User: The target is a DUF2520 domain-containing protein from Flavobacteriales.

Target sequence: MHLAAIISNNFTNFLFSLSKELTDSKNLDFNILKPLIKETVNKIHKLDPINAQTGPARRNDKNIMKMHLEMLDDKNTISLYKTISDMIKDKYGN

Starting minibinder: QPLSDDQIRFIYEIALDFVEEIAYYSAYGDDDDGVDDAAAFAKLLDYIGKYVPSPEEAEKLAEEALEYFIEILRDFRARRRRRRRRH

Backbone model:
Amino acid sequence: MHLAAIISNNFTNFLFSLSKELTDSKNLDFNILKPLIKETVNKIHKLDPINAQTGPARRNDKNIMKMHLEMLDDKNTISLYKTISDMIKDKYGN
Amino acid sequence: QPLSDDQIRFIYEIALDFVEEIAYYSAYGDDDDGVDDAAAFAKLLDYIGKYVPSPEEAEKLAEEALEYFIEILRDFRARRRRRRRRH
């Protein structure tokens, strides 16, 4: 029970922090991501999360994933991107 | 200061991700809690108008976003019909 809350809330907030580092690195205000974050949360009130997955790993867009990895400098963030992308690909048969 | 090409490209990619999220939500939301296609696209236009400072770039992005939005909705609704046929 508590583990699910850690993933859905605590880890998710950490991912928001990582995305803020990316907008900061481009001298862009994190506020540009808030509408996207709002829609990301809103959709799970109507959709089972398995039916709400988007993104290049869901679509098996290898060129976009390669481009994203080339934009990252931190080895832990690169490893995280790869791990999550691989888990998504496995779940959706990509 | 005007935005660099790199900043504009970064905003552009976020806007397209936003299109994808709104389009999926719209495609599933044809019931009580759904957002109709026009209302969903209006949120996208508001986003573009707020964060893309050049009117010419904003108009170009809005046109590309509309095409992508329509494509996502059609693809998603086609997959939804196939799932209902799978027993």
């Amino acid at each position: 029970m508590h583990l699910a809350a850690i993933i859905s809330n605590n880890f998710t907030n950490f991912l928001f922090s990582l995305s803020k580092e990316l907008t900061d690195s481009k001298n862009l205000d994190f506020n540009i991501l808030k509408p996207l974050i709002k829609e990301t949360v809103n959709k799970i009130h109507k959709l089972d999360p398995i039916n709400a997955q988007t993104g290049p790993a869901r679509r098996n867009d290898k060129n976009i994933m390669k481009m994203h990895l080339e934009m990252l400098d931190d080895k832990n963030t690169i490893s995280l991107y790869k791990t999550i992308s691989d888990m998504i690909k496995d779940k959706y048969g990509n | 200061q005007p935005l660099s090409d790199d900043q504009i490209r970064f905003i552009y990619e976020i806007a397209l991700d936003f299109v994808e999220e709104i389009a999926y939500y719209s495609a599933y939301g044809d019931d009580d809690d759904g957002v109709d296609d026009a209302a969903a696209f209006a949120k996208l236009l508001d986003y573009i108008g707020k964060y893309v400072p050049s009117p010419e770039e904003a108009e170009k992005l809005a046109e590309e976003a509309l095409e992508y939005f329509i494509e996502i909705l059609r693809d998603f609704r086609a997959r939804r019909r196939r799932r209902r046929r799978r027993h």

Reply: Every structure described here, and every gain, loss or tie in binding, is computed rather than measured.

User: What happens with I14M, Y25W and Y28I?

Reply: Predicted binding is weaker. In the parent, the starting design, all three sit on helix 1: I14 packs against target I32 and L33, Y25 against target K43 and K46, and Y28 against target L47. The new shapes may fit less well, but the design has no reliable pose to show which change matters.

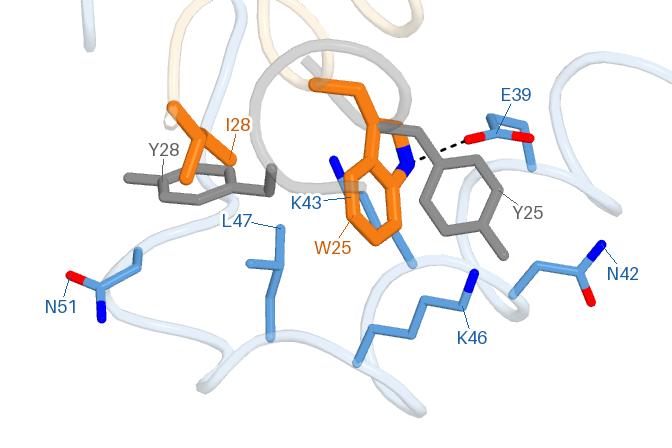
Y25W and Y28I near target K43, K46 and L47, with old side chains gray, new ones orange and target residues blue. Throughout, dashed lines are the polar contacts of just the one model drawn; the text goes by what most predictions agree on, which may be fewer bonds.

User: And Y28M, Y47V and Y68D?

Reply: This design scores below the parent, and its placement is uncertain. Besides altering the contact at 28, it replaces Y47 on helix 2, which rests on target I32 and P35 and hydrogen-bonds to the I32 backbone. Valine may be too short to cover that patch, though the three changes cannot be separated. Y68, on helix 3, only grazes target R59 in the parent.

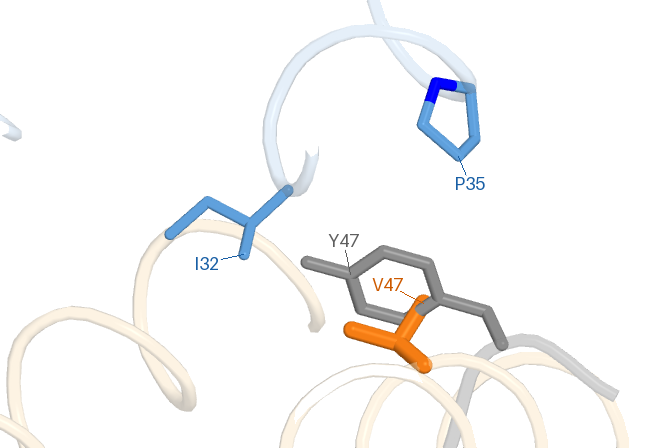
Y47V beside target I32 and P35.

User: What about R9Y, D33P and R83H?

Reply: Predicted binding is about the same. Position 9 goes from brushing target M67 and M71 to brushing only M67, and loop position 33 has no lasting contact either way. R83H removes a positive charge near target R58, and binder D32 gains a salt bridge to target K46, with no net benefit.

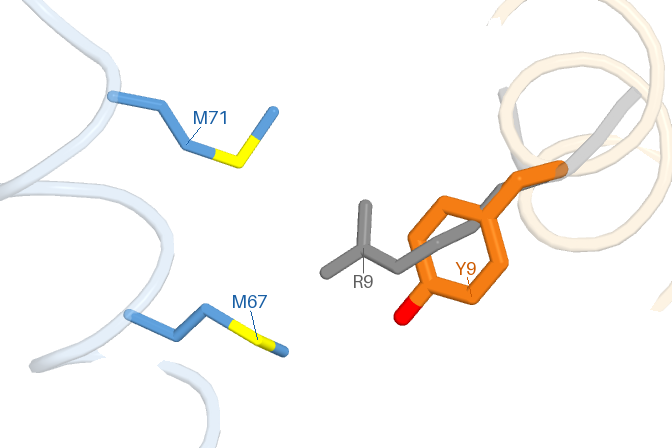
R9Y near target M67 and M71.

User: How do Y25I and R79Q fare?

Reply: The design scores level with the parent. I25 keeps the packing on target K43 but loses K46. On helix 3, Q79 removes another positive charge near target R58 and makes no stable contact. Either both changes matter little or their effects cancel.

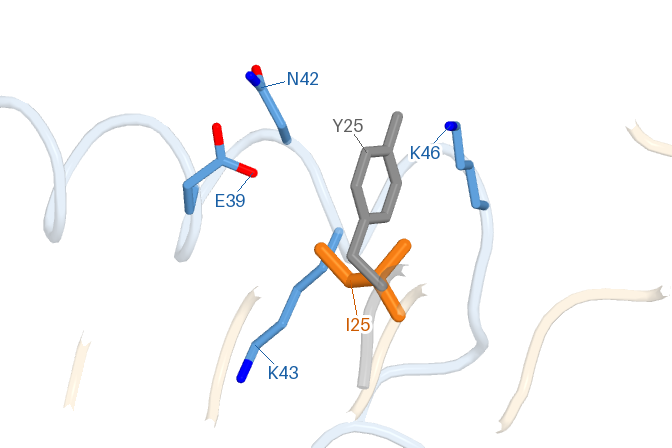
Y25I near target K43 and K46.

User: What does Y28L do alone?

Reply: It leaves predicted binding essentially unchanged. The tyrosine packs against target L47, whereas leucine just skims target N51, which suggests the L47 contact is dispensable.

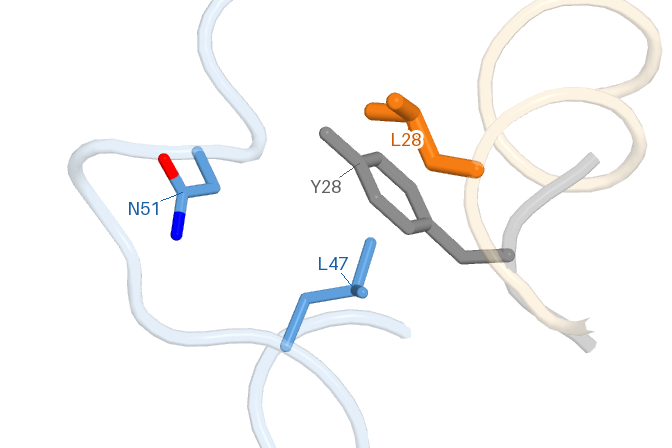
Y28L near target L47 and N51.

User: And Y47F?

Reply: It ties with the parent. Phenylalanine lacks the hydroxyl that bonds to the target I32 backbone, but still covers I32 and P35, and binder I11 gains contact with I32. The ring appears to matter more than the hydrogen bond.

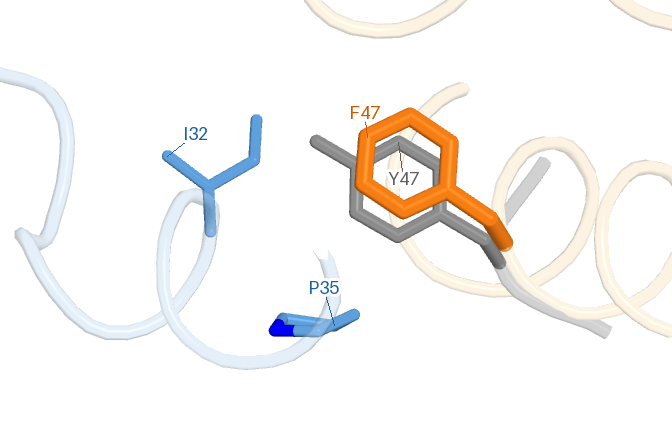
Y47F beside target I32 and P35.

User: What comes of F10W, I22L and Y25H?

Reply: This is a better predicted binder, and it becomes the parent. On helix 1, W10 keeps phenylalanine's contacts with target L22, K26 and L28, losing T23 but reaching M71. Binder L22 packs on target E39 as isoleucine did. H25 still lies against target K43, gives up K46, and hydrogen-bonds to target E39, which loses its salt bridge with the binder's own K43. A larger ring on a mostly nonpolar patch and a new partner for the acid could both help, but neither is tested alone.

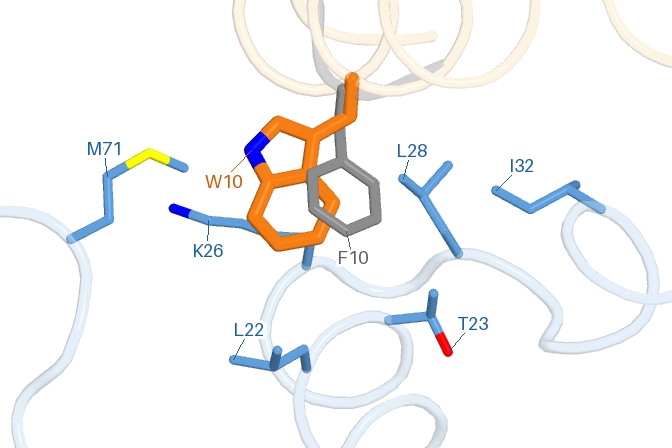
F10W among target L22, T23, K26, L28 and M71.

User: What about Y51D?

Reply: Predicted binding is far weaker, and no dependable pose emerges. Y51, on helix 2, packs against target I32 and hydrogen-bonds to the backbone of target N31. Aspartate is much shorter and charged, so it probably cannot cover that hydrophobic side chain and is costly to bury beside it.

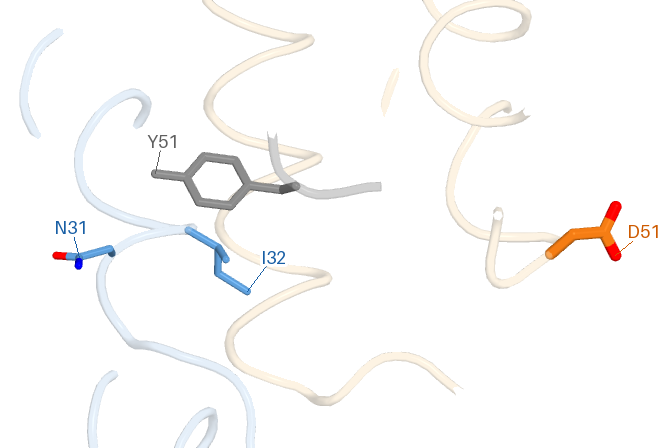
Y51D, laid onto the earlier design's pose, near target N31 and I32.

User: And Q7G with G29P?

Reply: The pair scores below the parent, with the binder's position unresolved. Q7, early in helix 1, hydrogen-bonds to the backbone of target K26 and N27 and packs on target L28, none of which glycine has a side chain to do. G29 merely brushes target L47, but proline could distort its loop. Either change might be responsible.

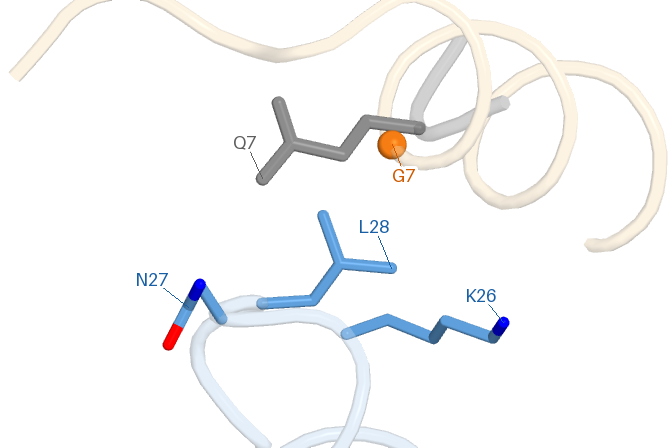
Q7G near target K26, N27 and L28.

User: How does I11F do?

Reply: It makes a poorer predicted binder. I11, on helix 1, packs against target L28, while phenylalanine meets target I32 instead. Binder D6 also loses its salt bridge to target K26, and W10 its contact with target L22. The bulkier ring seems to unsettle this end of the helix.

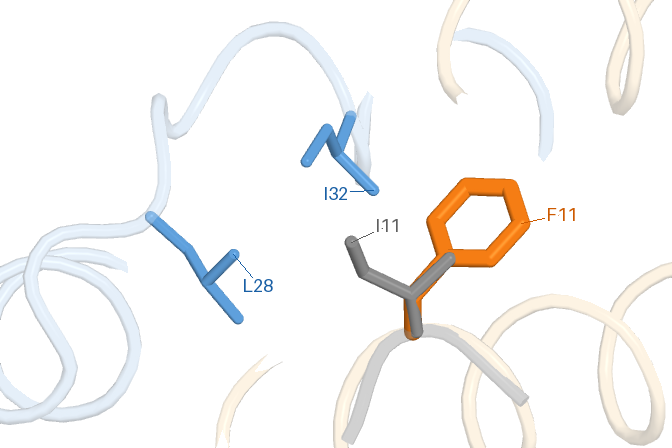
I11F near target L28 and I32.

User: What happens with I14H, E20K and Y24M?

Reply: The design scores far below the parent and cannot be placed with confidence. I14H brings a polar ring to a spot facing hydrophobic target I32 and L33. E20, which packs on target T54 and forms a salt bridge with target R59, becomes a lysine likely to repel that arginine. Y24M replaces a residue that hydrogen-bonds to the target N51 backbone and packs on N51, A52 and T54. Any of these could contribute.

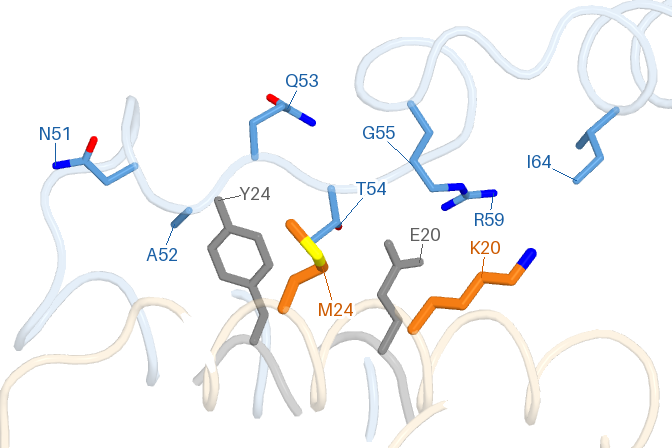
Y24M and E20K, laid onto the earlier design's pose, near target N51, A52, T54 and R59.

User: What about W10E and E21V?

Reply: Predicted binding is much weaker, with no trustworthy pose. W10E puts an acid where the ring covers a largely nonpolar patch. E21, midway along helix 1, packs on target L36 and T54, hydrogen-bonds to T54 and forms a salt bridge with target K43. Valine can make neither polar bond. Both changes look costly, though their shares are unknown.

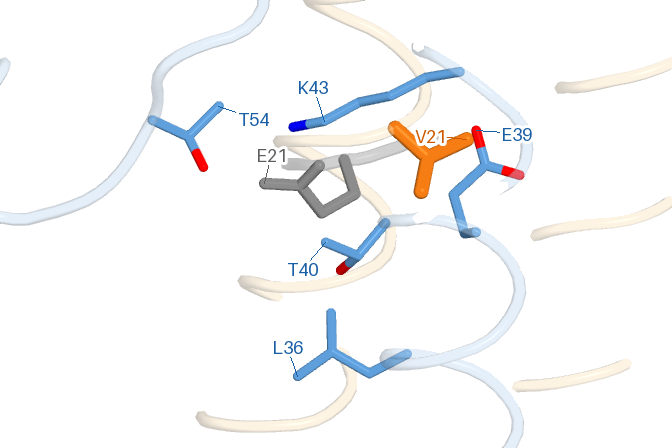
E21V, laid onto the earlier design's pose, near target L36, K43 and T54.

User: And Q7L, W10V and Y47T?

Reply: This is a far poorer predicted binder, and where it sits is unclear. Leucine cannot reproduce Q7's bonds to the backbone of target K26 and N27. Valine and threonine are much smaller than the rings covering target L22 and L28, and target I32 and P35. The combined loss of bonds and packing is a plausible cause.

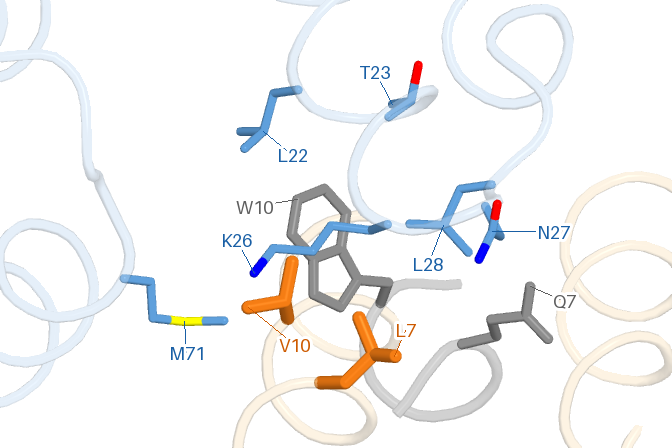
W10V and Q7L near target L22, K26, N27, L28 and M71.

User: What does D33S do?

Reply: Predicted binding holds steady. In this parent, D33 packs against target K46 and forms a salt bridge with it, while serine makes no lasting contact. A charge pair on a loop may be too exposed to water to add much.

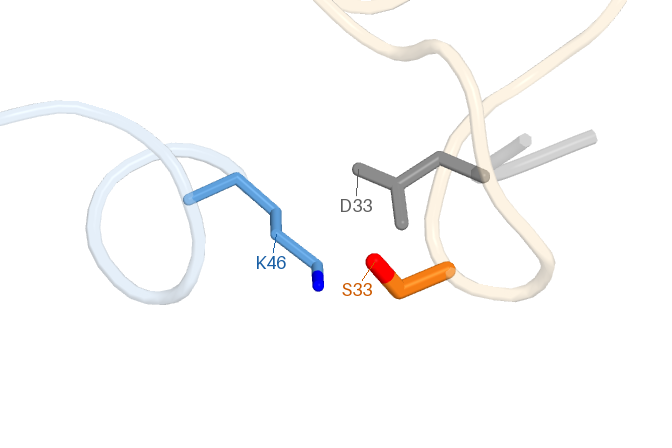
D33S near target K46.

User: How about Y24N?

Reply: Predicted binding is far stronger, so this becomes the parent. N24 loses tyrosine's packing on target N51 but keeps the hydrogen bond to its backbone and the contacts with A52 and T54. It adds a hydrogen bond to target K43, and binder E21 gains one to target T40. The compact amide can both donate and accept hydrogen bonds, which likely suits this polar site better than a large ring.

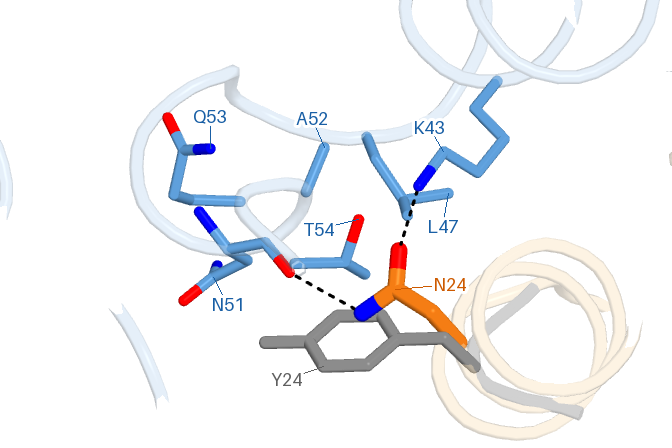
Y24N among target K43, N51, A52 and T54.

User: And F76Y with R79Y?

Reply: The design scores above the parent and replaces it. On helix 3, Y76 packs against target T54, which phenylalanine hardly reaches. Y79 keeps this parent's packing on target R58 without arginine's like charge. Binder D17 gains contact with target L36 and I72 with target R59, while W10 loses target M71 and F18 loses target L36 and E39. Closer helix 3 packing may explain the gain, since removing the charge with R79Q, alongside Y25I, brings none. Neither tyrosine is tested alone.

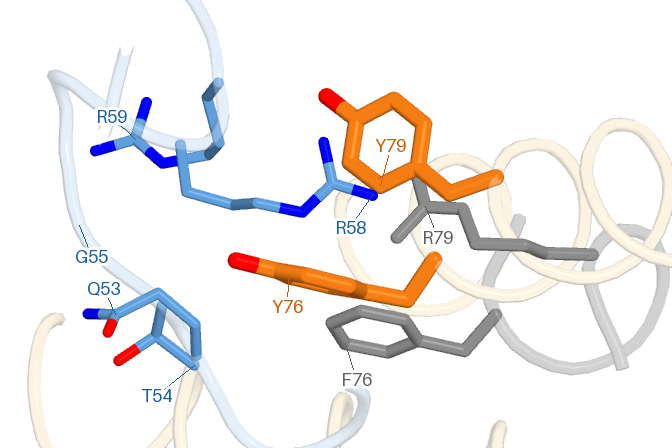
F76Y and R79Y near target T54, R58 and R59.

User: Which design is best overall?

Reply: That last one, which carries F10W, I22L, Y24N, Y25H, F76Y and R79Y. Its predicted binding is far stronger than the start's, and its interface is modelled with confidence.

Final sequence: QPLSDDQIRWIYEIALDFVEELANHSAYGDDDDGVDDAAAFAKLLDYIGKYVPSPEEAEKLAEEALEYFIEILRDYRAYRRRRRRRH

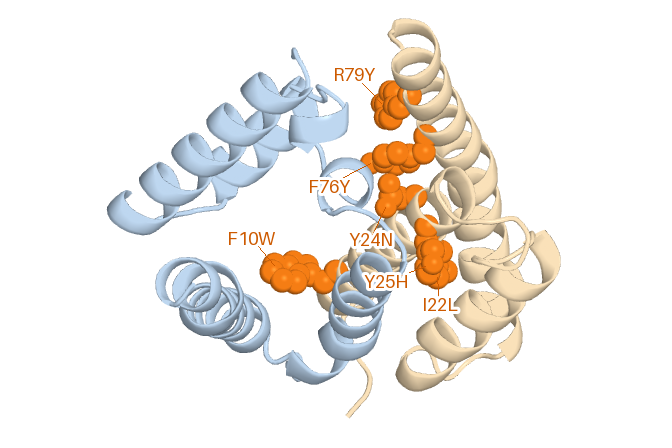
The final complex, with the target pale blue, the binder pale orange and side chains that differ from the start as orange spheres.

User: What does this target want from a binder?

Reply: The predictions favor a helix 1 that is hydrophobic early on and polar further along. Position 10 suits a large ring against target L22, K26 and L28, with isoleucines at 11 and 14 meeting target L28, I32 and L33, and Q7 bonding to the backbone nearby. Further along, E20 and E21 pair with target R59 and K43, H25 bonds to target E39, and a small amide at 24 links target K43 and N51, the clearest single gain. Aromatic rings at 47 and 51 cover target I32, and tyrosines at 76 and 79 meet target T54 and R58.

The clearest things to avoid are aspartate at 51 and phenylalanine at 11. On the weaker evidence of combined changes, the predictions also disfavor shrinking the rings at 10 and 47, putting polar groups at 10 or 14, and replacing Q7, E20 or E21. The contacts at 28 and 33 and the hydroxyl at 47 appear to matter little.